The target is a PLD phosphodiesterase domain-containing protein from Pentapetalae.

Target sequence: MSNKQRIVKLFCPLVSKAVWLVVWDEQRLDLGSIARTFGLDPSTLKLNGHFISRGVDFIASSVTWNSLISFFSARGFSTGKNHQDALIVDGKLTKLGSNNMKSSWDSSLWVISFDH

Starting minibinder sequence: SMNVKVNLRFLGIEEYIDDYDEDGKPVYETAKVYDITIEDDKGEIITGRAIFESNGNQTFEFQKKEDALRFLELWPYVKKKLEQ

Folding the sequences together gives this model.
């Protein structure tokens, strides 16, 4: 199997929160999981200033991590490969997500997700 | 073949907006949240958080890189335990 493991750093300035995602090149983006991780409304979610939610003018939620990283790399955006190159996450807080912002953890979170 | 011990301590249920439908209405999902403890066959322990969404997606969170990477090595055995 040639599905390469990739570590992607996300940083959300709004909540001053960074996470490291462990993903695979052929894994589809999980917009709900990303939005939940930062307490954001998925319809407002942006990565590097690009809307990720479904729609004609958005990056489709069915894209793979490899496709997304290639898209950003080709356009000179960050690709999340190290702490100086984090993908910038933006969006609006949800009422439900505000309850998840409290954390006693003193380091960046490492997140691994599997689809059913 | 490796045997692992997996313990889940239930923490609660989260509700969140997962997506929006074609009409622009929010699609809510729920997730069951646990503390997860995994002991490998040498007795070494990693701890983290497990989040099981009602749609079947599974998310695991760790505070340390080495624990996340070790979890990936153990995942085939952990997955079997969780399916029991």

All structures and binding effects here are computed, not measured.

Problem: Binder Y20 hydrogen-bonds to target D41, F60 rests on target F114, and the F60 and F62 backbones pair with target I112 and W110. Does editing Y to F at position 20, F to V at position 60 and F to R at position 62 weaken or strengthen binding?

Solution: Predicted binding weakens, so the starting design remains the template, the best so far. No reliable pose emerges; losing a hydroxyl and two rings may all contribute.

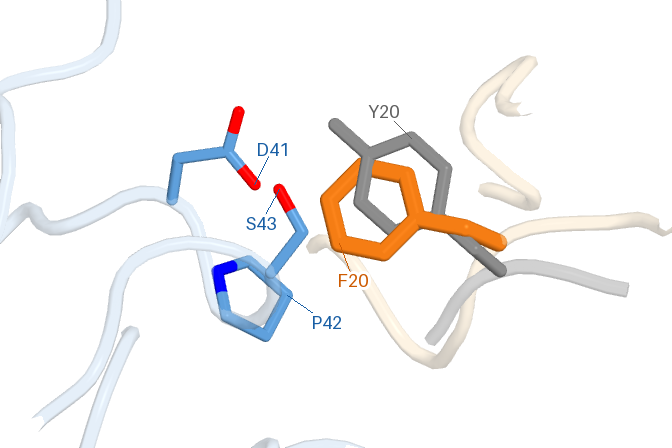
Y to F at position 20, overlaid on the earlier pose, with old side chain gray, new orange, and target D41, P42 and S43 blue. Throughout, dashed lines are the polar contacts of just the one model drawn; the text goes by what most predictions agree on, which may be fewer bonds.

Problem: Binder D18 lies near target D30, K64 grazes target W110, and helical L72 nestles against target V22, W24 and I112. Are D to Y at position 18, K to L at position 64 and L to Y at position 72 tolerated?

Solution: No, predicted affinity drops sharply. The candidate's placement is uncertain, though tyrosine may be too bulky for leucine's hydrophobic site.

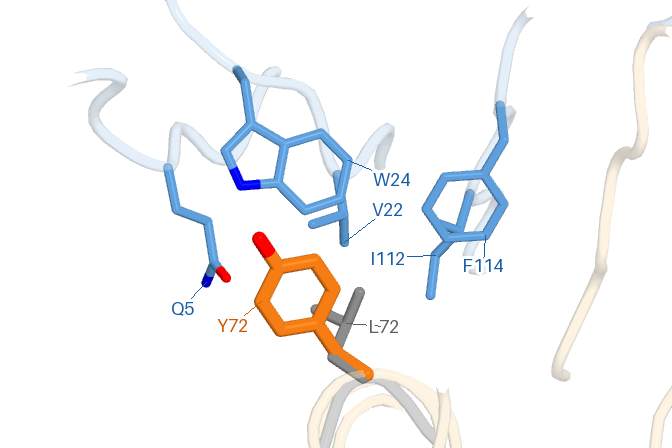
L to Y at position 72, overlaid on the earlier pose, with target V22, W24 and I112.

Problem: Binder D18 neighbours target D30, and loop residue Q63 leans on target W105. Are D to E at position 18 and Q to E at position 63 together affinity-enhancing, affinity-reducing or affinity-neutral?

Solution: Affinity-neutral in the prediction; the template stays. E18 skims target P42 and E63 skims target S108 and W110, suggesting that glutamine's packing is dispensable.

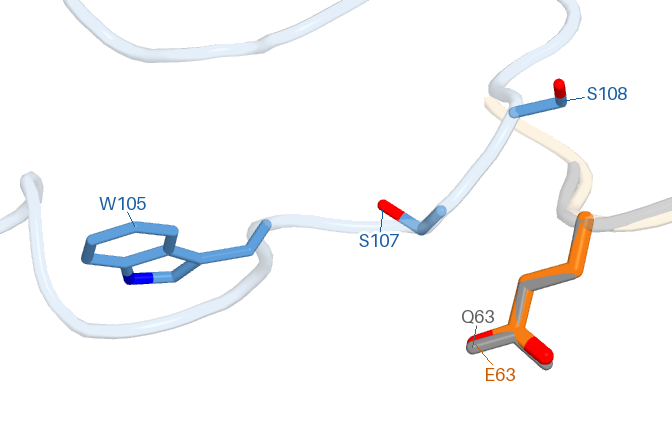
Q to E at position 63, with target W105 and S108.

Problem: Helical binder residue W75 lies against target F114. Does W to F at position 75 make the binder stickier?

Solution: No, it is modelled as about equally sticky, and W75 stays. The smaller ring loses contact, but binder Q58 and V78 now pack against target F114, perhaps compensating.

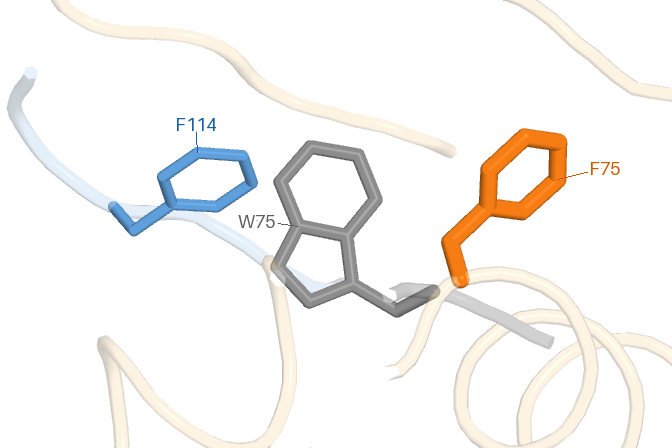
W to F at position 75, with target F114.

Problem: Y28, in the binder's second strand, has no lasting target contact. Does Y to L at position 28 weaken or strengthen binding?

Solution: Predicted binding strengthens, and this candidate becomes the template. L28 only brushes target L96, but binder I17 replaces E15 against that residue, and binder E14 replaces E53 in bridging to target R36. The benefit may be indirect.

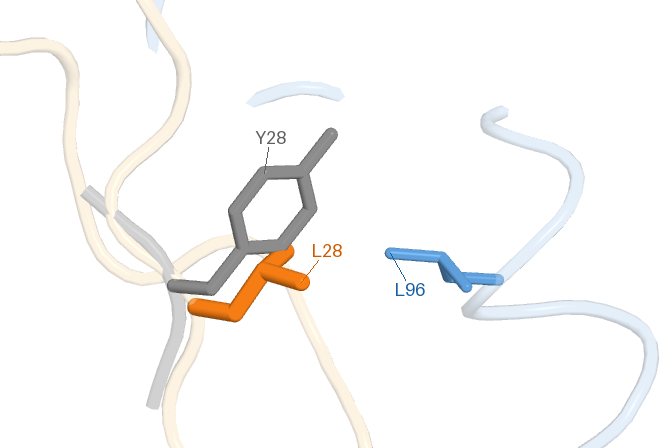
Y to L at position 28, with target L96.

Problem: Binder E14 forms a salt bridge with target R36, D19 touches target R54, and V27 has no stable partner. Are E to L at position 14, D to S at position 19 and V to I at position 27 tolerated?

Solution: Yes, predicted affinity even improves, and all three enter the template. L14 lies along target R36, which regains its bridge to binder E53. S19 grazes target P42, and I27 stays unengaged. No single edit can be credited.

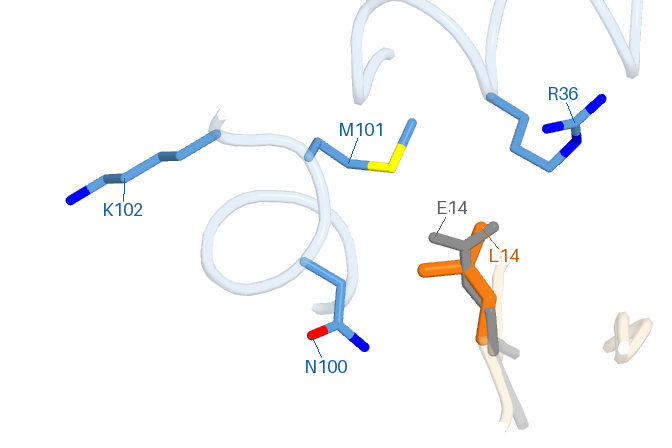
E to L at position 14, with target R36 and N100.

Problem: Binder I17 contacts target P42 and L96, while F62 pairs backbones with target W110. Which affinity category fits I to K at position 17 with F to M at position 62: enhancing, reducing or neutral?

Solution: Strongly affinity-reducing, by prediction. Without a dependable pose, a charge among nonpolar residues and a missing ring are only possible explanations.

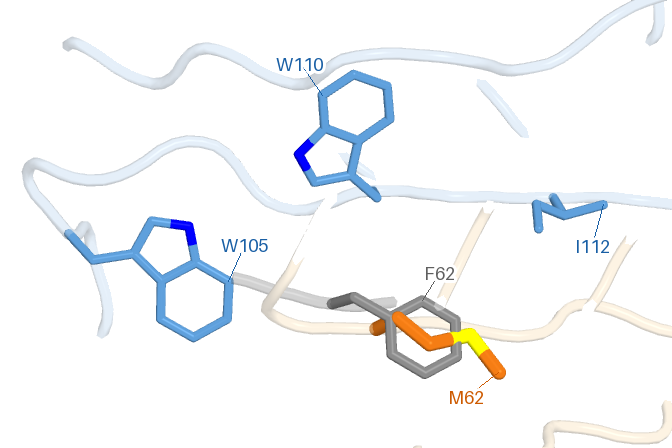
F to M at position 62, with target W105, W110 and I112.

Problem: Binder Y16 rests on target R36, while second-strand E29 holds no target contact. Do Y to F at position 16 and E to R at position 29 make the binder stickier?

Solution: Yes, much stickier as modelled; both join the template. F16 touches target G32 and R36, R29 forms a salt bridge with target D30, and binder R49 settles against target W105. Charge pairing and closer packing plausibly help, but their shares are unknown.

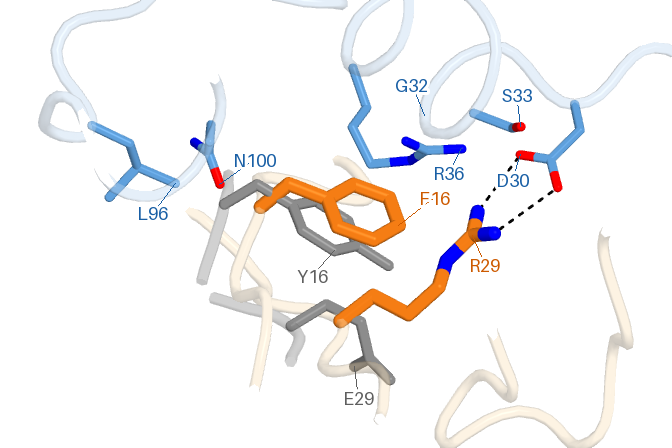
Y to F at position 16 and E to R at position 29, with target D30, G32 and R36.

Problem: Binder R29 bridges to target D30, while F62 touches target I112 and pairs backbones with target L109 and W110. Does R to M at position 29 with F to G at position 62 weaken or strengthen binding?

Solution: Predicted binding weakens greatly. The bridge disappears, the binder shifts, and G62 pairs with target W20 instead. Lost charge and a more flexible strand could each be responsible.

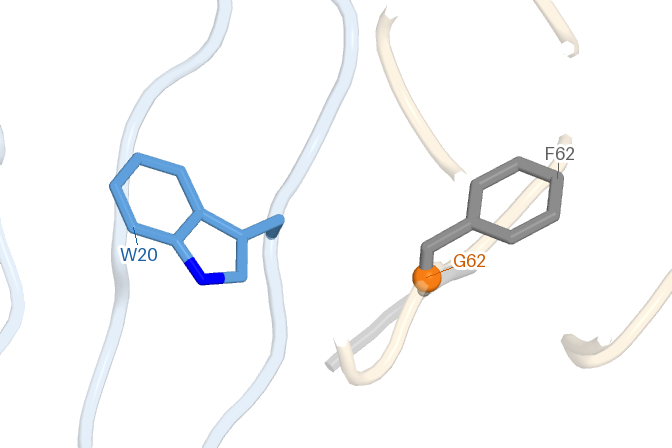
F to G at position 62, with target W20 and the old binder overlaid on the new pose.

Problem: Binder L14 contacts target R36, and F60 contacts target F114. Are L to K at position 14 and F to V at position 60 tolerated?

Solution: No, much predicted affinity is lost. K14 disengages, perhaps repelled by arginine. V60 keeps its backbone bond to target I112 but seems too short to reach target F114.

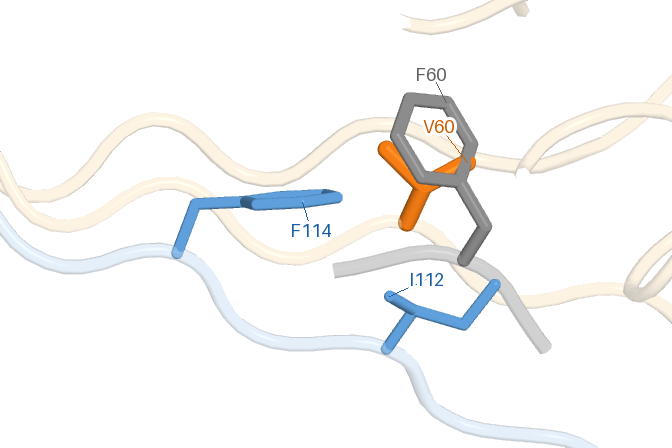
F to V at position 60, with target I112 and F114.

Problem: In the binder's fourth strand, F60 meets target F114, and E61 meets target S108 and V111. Are F to H at position 60 and E to Y at position 61 together affinity-enhancing, affinity-reducing or affinity-neutral?

Solution: The computed effect is strongly affinity-reducing. H60 retains its contacts and Y61 hydrogen-bonds to target T37 instead of S108, but binder L14, F16 and I17 each lose packing. Histidine's polarity or tyrosine's bulk may unsettle the fit.

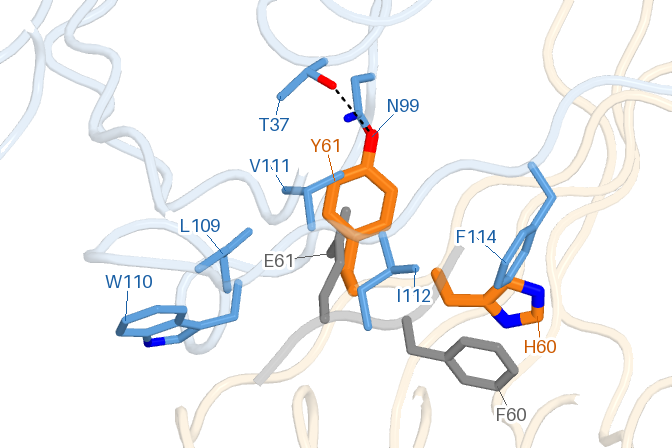
F to H at position 60 and E to Y at position 61, with target T37, V111 and F114.

Problem: First-strand binder residue I17 sits against target P42 and L96. Does I to L at position 17 make the binder stickier?

Solution: No, predicted stickiness is similar, and I17 stays. Leucine keeps both contacts and adds target D41, so either aliphatic shape appears to fit.

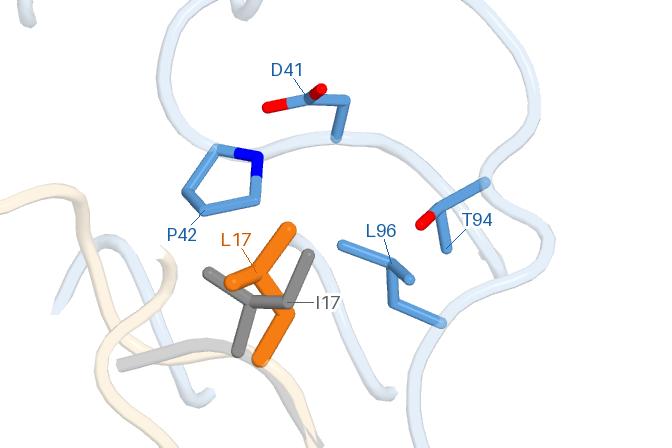
I to L at position 17, with target D41, P42 and L96.

Problem: R49, in the binder's third strand, hydrogen-bonds to target S103 and lies against target W105. Does R to L at position 49 weaken or strengthen binding?

Solution: Modelled binding weakens greatly. Leucine holds neither contact, probably because it lacks arginine's reach and flat, hydrogen-bonding cation, which suits an aromatic neighbour.

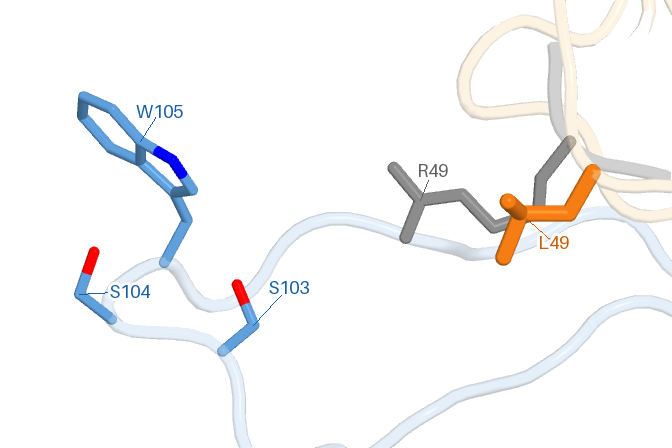
R to L at position 49, with target S103 and W105.

Problem: Binder E61 hydrogen-bonds to target S108 and touches target V111. Is E to N at position 61 tolerated?

Solution: Yes, with predicted affinity about unchanged; the template keeps E61. Asparagine only skims target W105, W110 and V111, suggesting that glutamate's contacts add little.

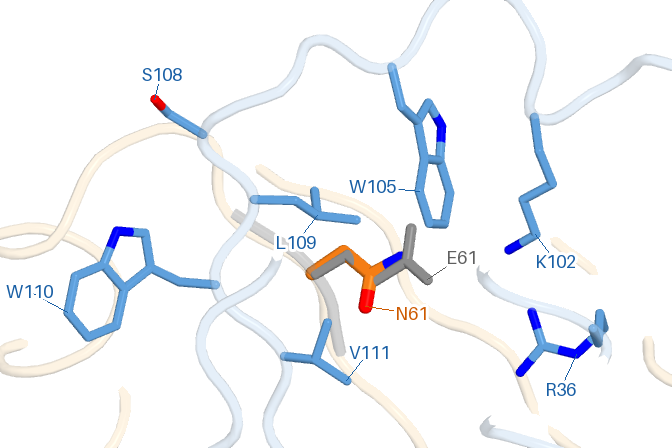
E to N at position 61, with target W105, S108 and V111.

Problem: Binder I17 touches target P42 and L96, and T59 hydrogen-bonds to target S113. Which affinity category fits I to Q at position 17 with T to V at position 59: enhancing, reducing or neutral?

Solution: Affinity-reducing, as computed. Q17 keeps target P42 but loses target L96, while V59 lacks the hydroxyl that bonds to serine. Either loss could matter.

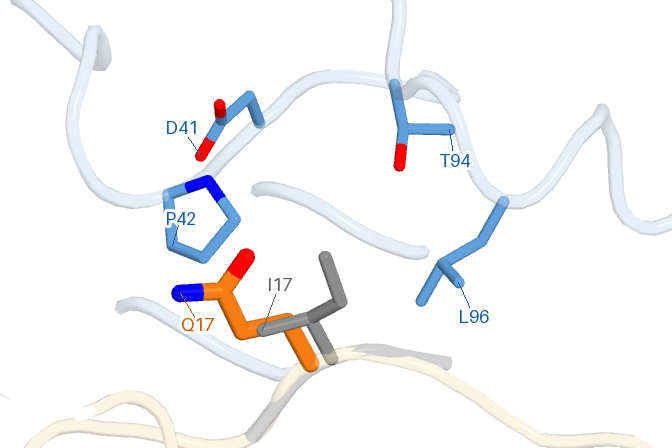
I to Q at position 17, with target P42 and L96.

Problem: Binder L14 lies along target R36. Does L to E at position 14 make the binder stickier?

Solution: No, it is predicted to be about equally sticky, and L14 stays. Glutamate bridges to target R36 and touches target N100, apparently an even trade. Leucine therefore may not explain the earlier three-edit gain, although the surrounding sequence now differs.

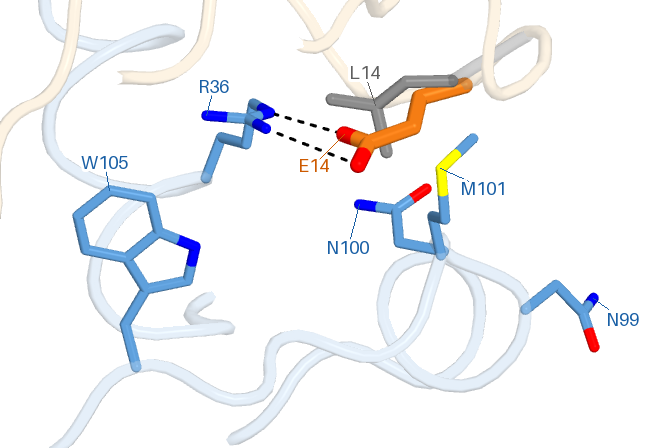
L to E at position 14, with target R36 and N100.

The best design overall carries L14, F16, S19, I27, L28 and R29. Its interface is confidently modelled, and its predicted binding is far better than the starting design's.

Final sequence: SMNVKVNLRFLGILEFIDSYDEDGKPILRTAKVYDITIEDDKGEIITGRAIFESNGNQTFEFQKKEDALRFLELWPYVKKKLEQ

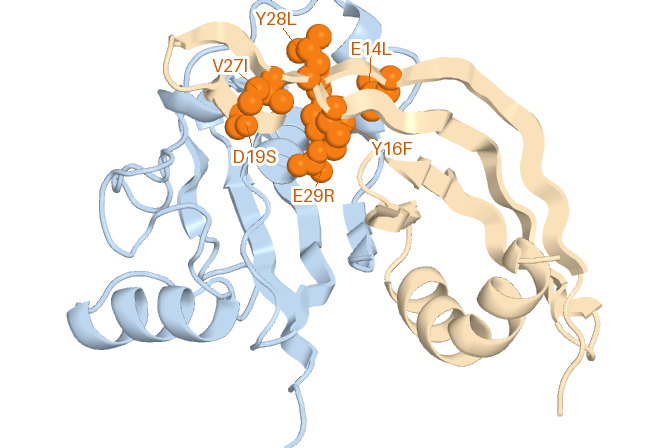
The final complex, with target pale blue, binder pale orange and side chains that differ from the start as orange spheres.

The predictions favor a binder whose fourth strand pairs backbones with target L109 to F114, with phenylalanine at positions 60 and 62 and possibly a hydroxyl at 59. Every candidate replacing either ring fares worse, though always alongside other edits. The clearest single requirement is binder R49, against target S103 and W105.

They also favor binder L28, an aliphatic residue at position 17 for target P42 and L96, and the combination of F16 near target G32 and R36 with R29 opposite target D30. Binder positions 14, 18, 61, 63 and 75 tolerate some variation. Combined edits suggest avoiding polar residues at 17, lysine at 14, and tyrosine at 61 or at 72, where leucine fits against target V22, W24 and I112.